Interviewer: The target is a NIPSNAP family protein from Nocardia cyriacigeorgica: MRIYQLRMYTLATWDALERYRSVHYLRHLTSFPAFDIGLHGLWAEDSDVPRLYALLSYPAHADPADVAARYLASPELRSDMEGFDTADILEVTATQLTPAPGSPML

The starting antibody Fv, numbered sequentially along each chain, is: VH: QVQLVQSGAEVKKPGASVKVSCKGSGYTETFLGNHWVRQAPGQRLEWIGEIRLNTGEPKYNQKFKGRVTLTVDISASTAYMELSSLRSEDTAVYYCARRRVIFLTYIWGQGTLVTVSS VL: DVVMTQSPLSLPVTPGEPASISCRSSQSLPEWQSRLLFNWYLQKPGQSPQLLIYGVSNRASGVPDRFSGSGSGTDFTLKISRVEAEDVGVYYCMQRLGSALTFGQGTKVEIK

Co-folded model of the target and the binder:
């Protein structure tokens, strides 16, 4: 059973959110498997605030913070974020989730 | 606990250069940039610049552009600030601070006193 | 260039009395941005600045509930409901805009 994490990113502008979700976050589809990170969904909040949500998963016995630290120190991060000004990321939050019995994601 | 440890105090003559280091403890998922801020005696905190730890890309306060160089050694989790052509008004405590990606807060180093005197 | 202006610059206080510090930004931001970018710091003598209030109104870990922050747009306020001797130091507002960190001049709070 994997560990799930819902991440929320607040961007400085809708233009920054669109670039982040459509270019840079999609690069994670190639890079995250090397860290055994699953990317299961990516959504913009339906509101006036530019917020992006990503549902991630980590190996059952992993510490998500440790896995994230290895990714953040990696050349994969540099490639994923090439051309994006990270000052446009105003906030990142993470909520750990456990699948309920019978959840379609286990 | 993440800590930032800066290099020790320096005494320099006018016209010299100084290089201050800022070493983080271990990896953290949260550090994308290292800021440098100074405080001259009795003065406000003044932002010098930021360097991205993962790319080495610097951004400078225009006031210091041309005299300041920011660098990073990613494998050592250490950022450096070099200030050249020192003047007496550069006497200050120099701080590093790193923004956590997941939180809205900064972790600050202990400060490095740089004294410029003849 | 963005300027942060604090008032007053010196604030002598009697323990047990309230205190209020104002910070004005030359640039207005939407409220939701200020709640991510605007902070208050306390710097005690010989120490690094320590986070007091983040996101306009959220107390940092370990900060007593006598401290509160409020504001929006260009005008922000830090209040201490009942000043204690340990509250002396220089209070700074700070706002991040892009990569830049912009600080107010500081307000020195001291016991009179």
């Amino acid at each position: 059973m994997r560990i799930y994490q819902l991440r929320m990113y607040t961007l400085a502008t809708w233009d920054a959110l669109e670039r982040y979700r459509s270019v840079h976050y999609l690069r994670h589809l190639t890079s995250f498997p090397a860290f055994d990170i699953g990317l299961h969904g990516l959504w913009a909040e339906d509101s006036d605030v530019p917020r992006l949500y990503a549902l991630l998963s980590y190996p059952a016995h992993a510490d998500p913070a440790d896995v994230a630290a290895r990714y953040l120190a990696s050349p994969e991060l540099r490639s994923d974020m090439e051309g994006f000004d990270t000052a446009d990321i105003l906030e990142v939050t993470a909520t750990q989730l456990t699948p309920a019995p019978g959840s379609p994601m286990l | 606990q993440v800590q930032l440890v800066q290099s020790g105090a320096e005494v320099k003559k006018p016209g010299a250069s100084v290089k201050v280091s800022c070493k983080g403890s271990g990896y953290t998922e949260t550090f994308l940039g290292n800021h440098w801020v100074r405080q001259a005696p009795g003065q406000r905190l003044e932002w010098i610049g930021e360097i991205r730890l993962n790319t080495g890309e610097p951004k400078y306060n225009q006031k210091f552009k041309g005299r300041v160089t920011l660098t990073v050694d990613i494998s050592a989790s250490t950022a450096y600030m070099e200030l050249s052509s020192l003047r007496s008004e550069d006497t200050a405590v120099y701080y590093c601070a790193r923004r956590r990606v997941i939180f809205l807060t900064y972790i600050w180093g202990q400060g490095t006193l740089v004294t410029v005197s003849s | 260039d963005v300027v942060m202006t604090q008032s007053p610059l010196s604030l002598p206080v009697t323990p047990g009395e309230p205190a209020s510090i104002s910070c004005r930004s030359s640039q207005s931001l939407p409220e939701w941005q200020s709640r991510l970018l605007f902070n208050w710091y306390l710097q005690k003598p010989g120490q690094s600045p320590q986070l007091l209030i983040y996101g306009v109104s959220n107390r940092a870990s370990g900060v007593p509930d006598r401290f509160s922050g409020s504001g929006s747009g260009t005008d922000f306020t830090l209040k201490i409901s009942r000043v204690e001797a340990e509250d002396v130091g220089v209070y700074y507002c700070m706002q991040r805009l892009g990569s830049a960190l912009t600080f107010g001049q500081g307000t020195k709070v001291e016991i009179k």

Designer: Every structure and binding outcome here is computed, and none is measured.

Interviewer: What is your verdict on light R96I/S99I: a help, a hindrance, or neither?

Designer: A major hindrance, by prediction. In the starting design, our reference, light R96 hydrogen-bonds to the backbone of target A87, which light S99 only grazes. Isoleucine's side chain cannot make that bond, a plausible cost, but the mutant has no reliable pose and neither edit is isolated.

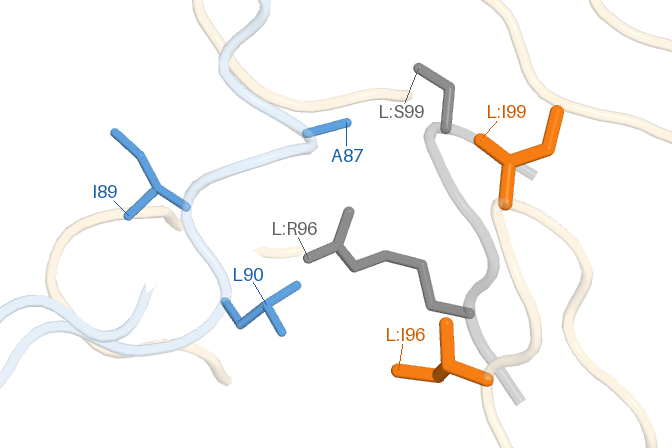
Light R96I/S99I near target A87, I89 and L90, with old side chains gray, new ones orange and target residues blue. Each close-up shows one of several predicted models, with close polar atoms joined by dashes; only those that persist from model to model count as bonds in the text.

Interviewer: Does heavy I102V with light R96S make the binder stickier?

Designer: No, it is predicted to be far less sticky. Heavy I102 rests against target V92 in the reference, and valine is a carbon smaller. Serine at light 96 is probably too short to reach the backbone of target A87. With no dependable placement for the mutant, either could be responsible.

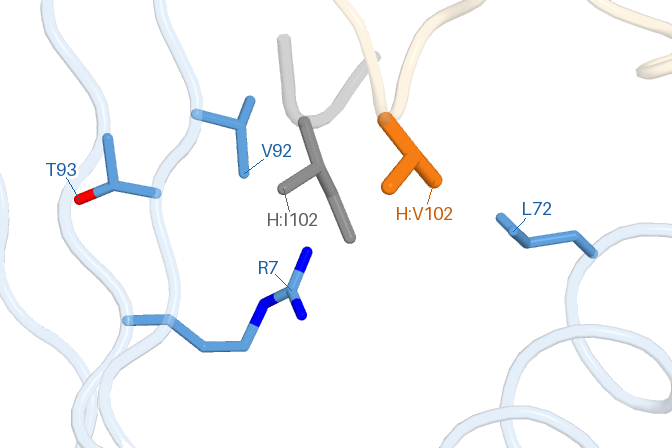
Heavy I102V beside target R7, L72, V92 and T93.

Interviewer: Would light L36I/S99L count as affinity-maturing?

Designer: No, it sharply erodes predicted affinity. Light L36, in CDR-L1, nestles against target T10, L90 and E91. Isoleucine branches closer to the backbone and may fit poorly there, or leucine at light 99 may crowd target A87. The modelled complex is too uncertain to say.

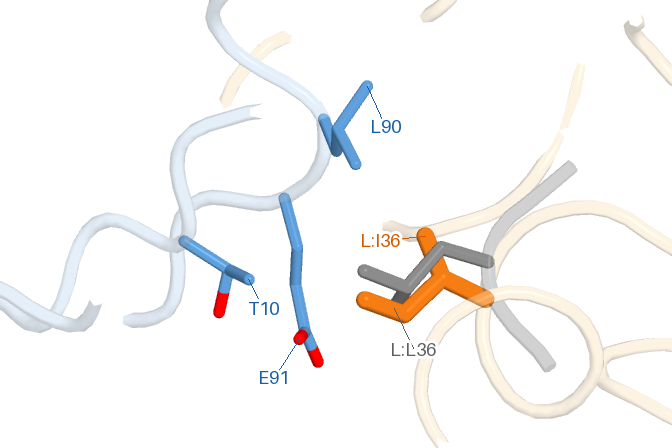
Light L36I with target T10, L90 and E91.

Interviewer: Does heavy L104Y with light S99Y hold the target more firmly than the reference does?

Designer: No, much less firmly in the prediction. Heavy L104 lies against target E91, and light S99 sits at the edge of target A87. Tyrosine rings may need more room than these sites offer, though no trustworthy pose shows it.

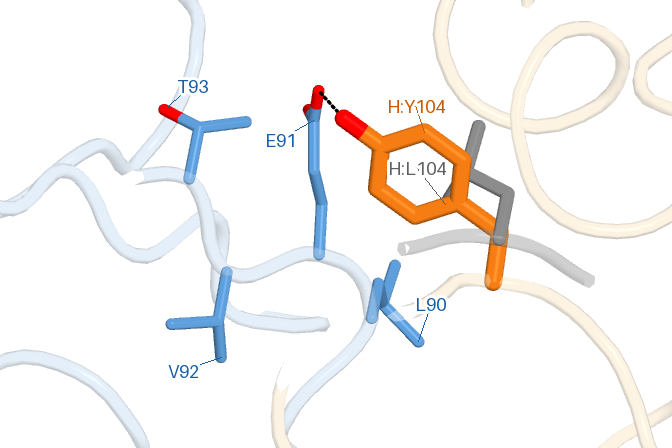
Heavy L104Y alongside target L90, E91, V92 and T93.

Interviewer: Up, down, or flat: binding after heavy E29M/N54V?

Designer: Down, as computed. In the reference, heavy E29 touches target L72 and heavy N54 touches target L77, both helical residues. Greasier side chains might seem to suit those leucines, but the mutant cannot be placed with confidence, so the contacts leave the drop unexplained.

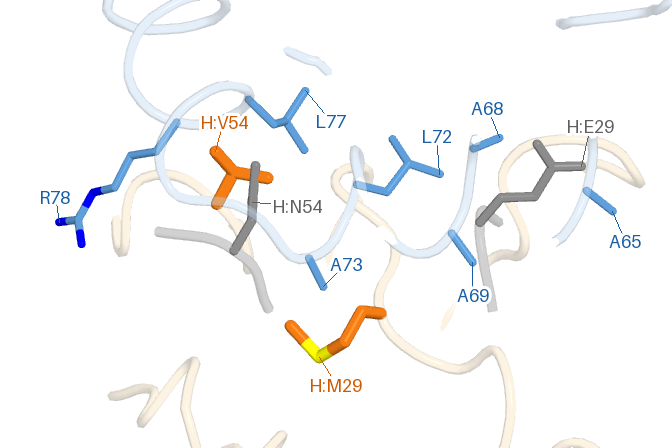
Heavy E29M/N54V near target A69, L72, L77 and R78.

Interviewer: Does heavy N54I/F103G reduce binding?

Designer: No, it greatly increases predicted binding, and this mutant becomes the reference. Where asparagine met only target L77, heavy I54 covers L77, R78 and M81, a largely nonpolar surface suited to isoleucine. In CDR-H3, heavy F103 hardly reached target V92, whereas G103 makes a backbone-to-backbone hydrogen bond with it. Glycine may let the loop settle against that strand, but the credit belongs to the pair.

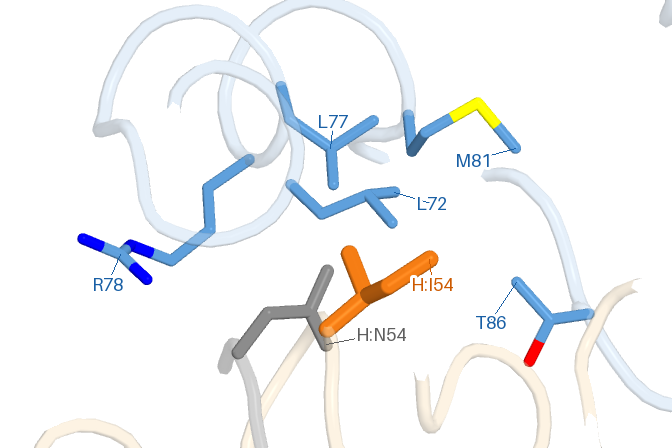
Heavy N54I among target L72, L77, R78, M81 and T86.

Interviewer: Is heavy R99Y a help, a hindrance, or neither?

Designer: A predicted hindrance. Heavy R99, in CDR-H3, hydrogen-bonds to the backbone of target L90, and so does the tyrosine, so that contact does not explain the loss. Arginine's charge and flexibility may suit backbone carbonyls better than a hydroxyl on a rigid ring does.

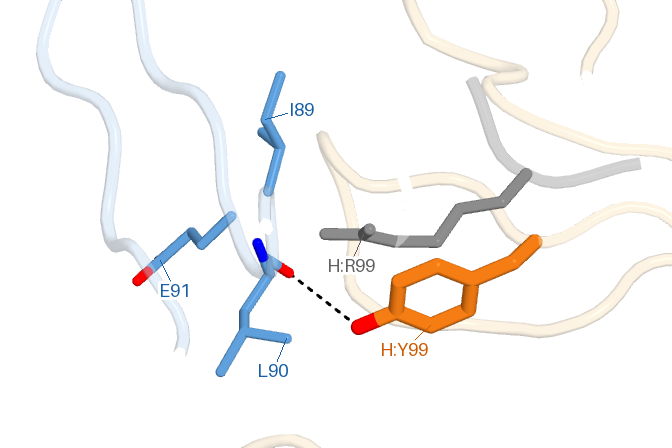
Heavy R99Y with target I89, L90 and E91.

Interviewer: Does heavy L104I make the binder stickier?

Designer: Yes, stickier as modelled, and the edit joins the reference. Isoleucine leans on target E91 just as leucine did. The gains lie elsewhere: heavy T30 now meets target A69 and L72, and heavy R99 lies against target L90. The change in branching may adjust how the heavy chain sits.

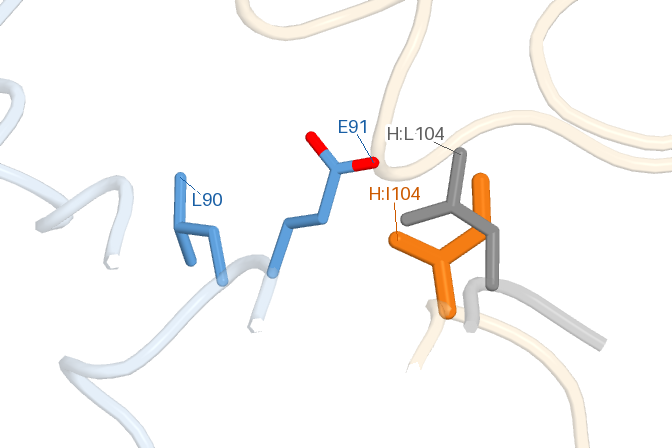
Heavy L104I next to target L90 and E91.

Interviewer: Would heavy R99I be an affinity-maturing change?

Designer: No, expected affinity falls steeply. In this reference, heavy R99 hydrogen-bonds to the backbones of target I89 and L90 while resting on L90. Isoleucine offers nonpolar surface but no side-chain donor, which may be why no convincing pose emerges.

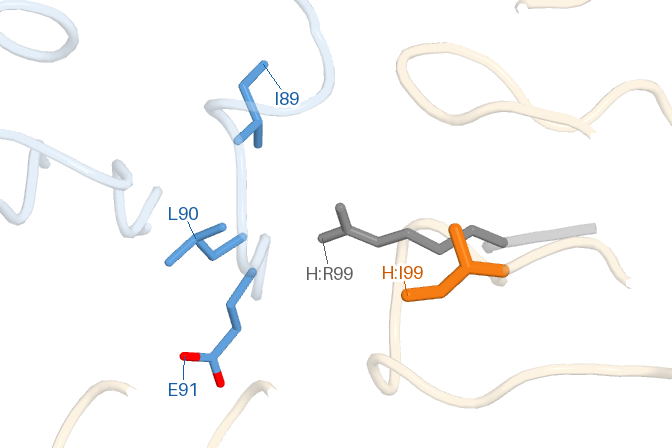
Heavy R99I near target I89, L90 and E91.

Interviewer: Does heavy R52D leave the target bound more firmly?

Designer: Yes, more firmly by prediction, so it is carried forward. Heavy R52 formed a salt bridge with target D85, and aspartate puts a like charge there instead. However, heavy D52 fits against target T86 and hydrogen-bonds to both its side chain and backbone. Heavy K59 takes over the salt bridge and heavy I54 also reaches T86, while light L37 loses touch with target L90. The new network seems to outweigh the repulsion.

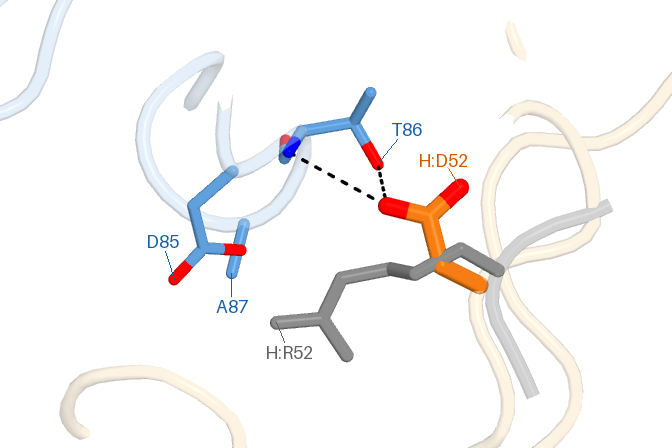
Heavy R52D beside target D85, T86 and A87.

Interviewer: Is binding up, down, or flat after heavy I54P/G103D?

Designer: Far down, in the prediction. Heavy P54 keeps target L77 but gives up M81 and T86, and heavy D103 loses the backbone bond to target V92. Heavy T30 also leaves target A69, while heavy D52 moves away from target D85 and loses its bond to the T86 backbone. Both edited sites shed contacts, so I cannot apportion the damage.

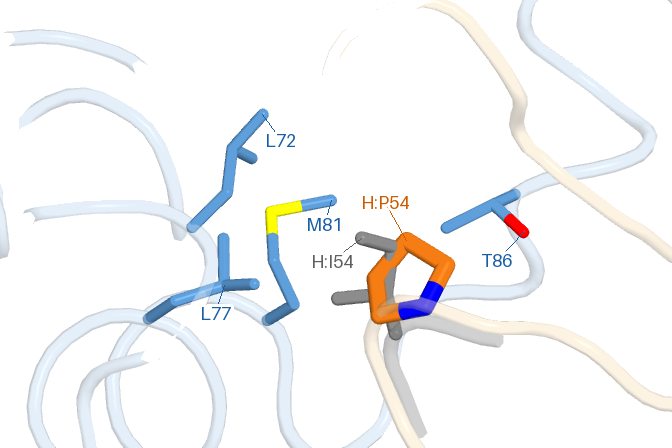
Heavy I54P with target L72, L77, M81 and T86.

Interviewer: Does light S34N reduce binding?

Designer: No, predicted binding holds, and the reference stays. Neither serine nor asparagine makes a lasting target contact from this CDR-L1 position, so exchanging these small polar residues presumably matters little to the interface.

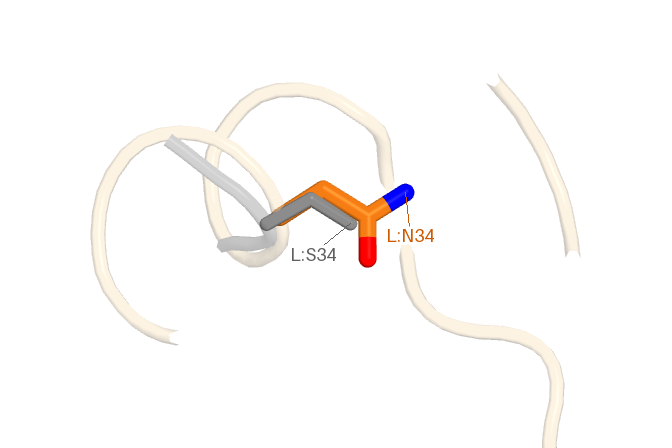
Light S34N, with no target residue close enough to draw.

Interviewer: What is your verdict on heavy L32F/R99P?

Designer: A hindrance to modelled binding. Heavy F32 presses against target T86 and I89, which leucine only brushed, but proline at heavy 99 forfeits the bond to the I89 backbone. Heavy I54 and I74 pick up target R78, while heavy T30 loses target A69 and heavy D52 loses its bond to the target T86 backbone. The lost hydrogen bonds may outweigh the added packing; the effect of heavy L32F alone is unknown.

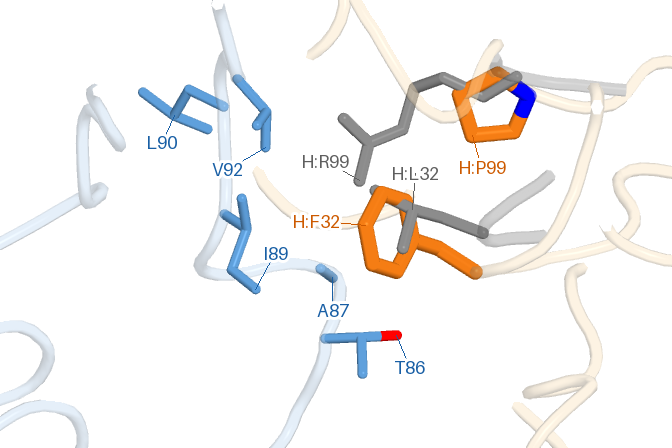
Heavy L32F/R99P near target T86, A87, I89, L90 and V92.

Interviewer: Is the binder stickier with heavy I102W?

Designer: No, about equally sticky as computed, so isoleucine stays. Tryptophan keeps target V92 and spreads onto R7, L72 and A94. Heavy I74 gains target R78, and heavy T30 loses target A69. There appears to be room for a large ring, with no clear reward for filling it.

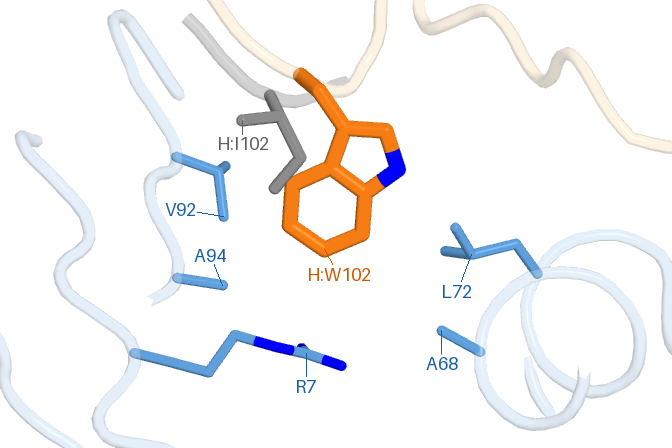
Heavy I102W among target R7, A68, L72, V92 and A94.

Interviewer: Would light G98P mature affinity?

Designer: No, predicted affinity stays flat, and the edit is not kept. Proline settles onto target A87, which glycine scarcely met, and light R96 gains a hydrogen bond to the backbone of target L90. The contacts do not explain why these additions bring no benefit.

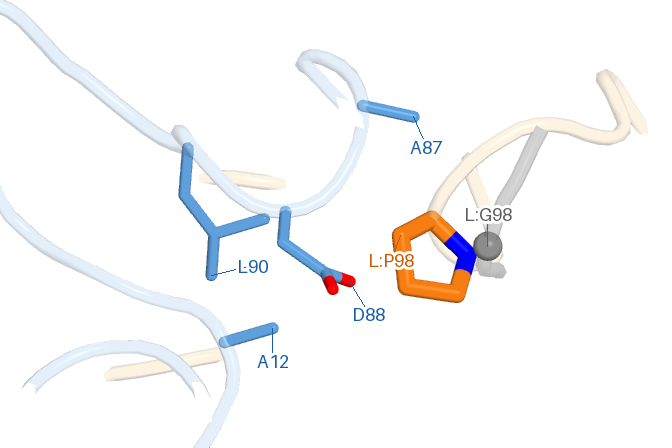
Light G98P beside target A12, A87, D88 and L90.

Interviewer: With heavy I102N, is the target held more firmly than by the reference?

Designer: No, about as firmly in the model, and the reference is unchanged. Heavy N102 trades packing against target V92 for a backbone-to-backbone bond with it. Heavy G103 loses its own bond to V92, and heavy T30 loses target A69. The strand pairing seems to shift by one residue, which may preserve its value.

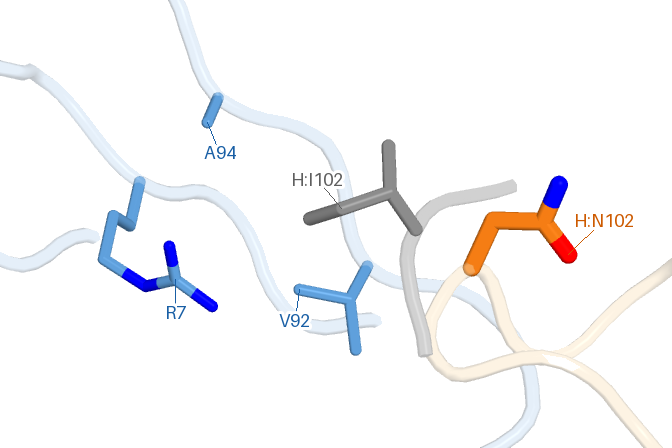
Heavy I102N with target R7, V92 and A94.

Interviewer: Up, down, or flat for heavy R99E?

Designer: Predicted binding goes sharply down. Arginine donates a hydrogen bond to the backbone of target I89, whereas glutamate finds no stable partner. Light L37 regains target L90, and heavy T30 slips off target A69. A carboxylate cannot donate to a backbone carbonyl, and its charge is probably unwelcome there.

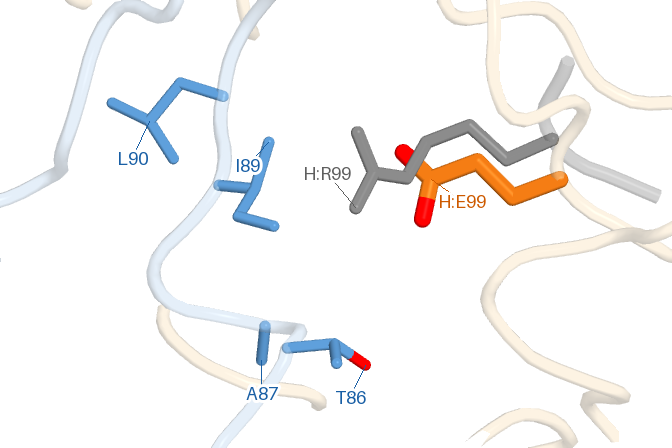
Heavy R99E near target T86, A87, I89 and L90.

Interviewer: Does heavy D52H reduce binding?

Designer: Yes, it reduces computed binding. Histidine removes the like-charge pairing with target D85 and still touches and hydrogen-bonds to target T86, but loses the bond to its backbone. Heavy T30 leaves target A69 and L72, and heavy I54 leaves target M81. New contacts from heavy E29 to target L72 and heavy I102 to target T93 apparently do not compensate. Compact aspartate may fit this loop better than either histidine or arginine.

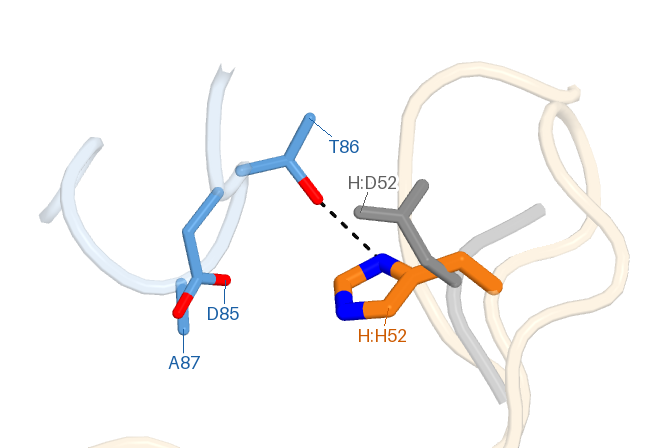
Heavy D52H beside target D85, T86 and A87.

Interviewer: Which design ranks best overall?

Designer: The one carrying heavy R52D/N54I/F103G/L104I, with the light chain unchanged. It has a confidently modelled interface and is predicted to bind far better than the start: VH: QVQLVQSGAEVKKPGASVKVSCKGSGYTETFLGNHWVRQAPGQRLEWIGEIDLITGEPKYNQKFKGRVTLTVDISASTAYMELSSLRSEDTAVYYCARRRVIGITYIWGQGTLVTVSS VL: DVVMTQSPLSLPVTPGEPASISCRSSQSLPEWQSRLLFNWYLQKPGQSPQLLIYGVSNRASGVPDRFSGSGSGTDFTLKISRVEAEDVGVYYCMQRLGSALTFGQGTKVEIK

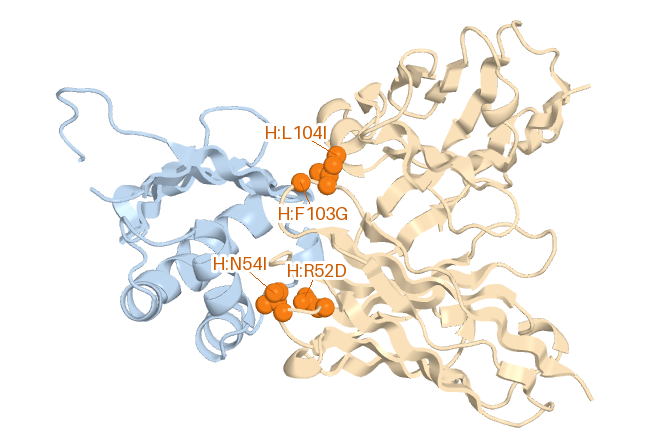
The whole final complex, with the target pale blue, the binder pale orange and side chains that differ from the start as orange spheres.

Interviewer: What does this target want from a binder?

Designer: The predictions favor hydrogen bonds to its exposed backbone, surrounded by nonpolar packing. In CDR-H2, that means aspartate at heavy 52 for target T86, lysine at heavy 59 for target D85, and isoleucine at heavy 54 against target L77 and M81. In CDR-H3, they favor arginine at heavy 99 for the target I89 backbone, glycine at heavy 103 for the target V92 backbone, and isoleucine at heavy 104 on target E91. The support for heavy 54 and 103 comes only from paired edits.

In the favored design, light R96 bonds to the backbone of target A87 and light Q33 to that of target A12, while nonpolar light W32 and L36 cover the surface around target T10. Heavy 102, light 34 and light 98 tolerate the replacements tried. The predictions argue against tyrosine, isoleucine or glutamate at heavy 99 and histidine at heavy 52. From paired edits alone, they also caution against proline at heavy 54 or 99, replacing light R96 or L36, and adding bulk at light 99.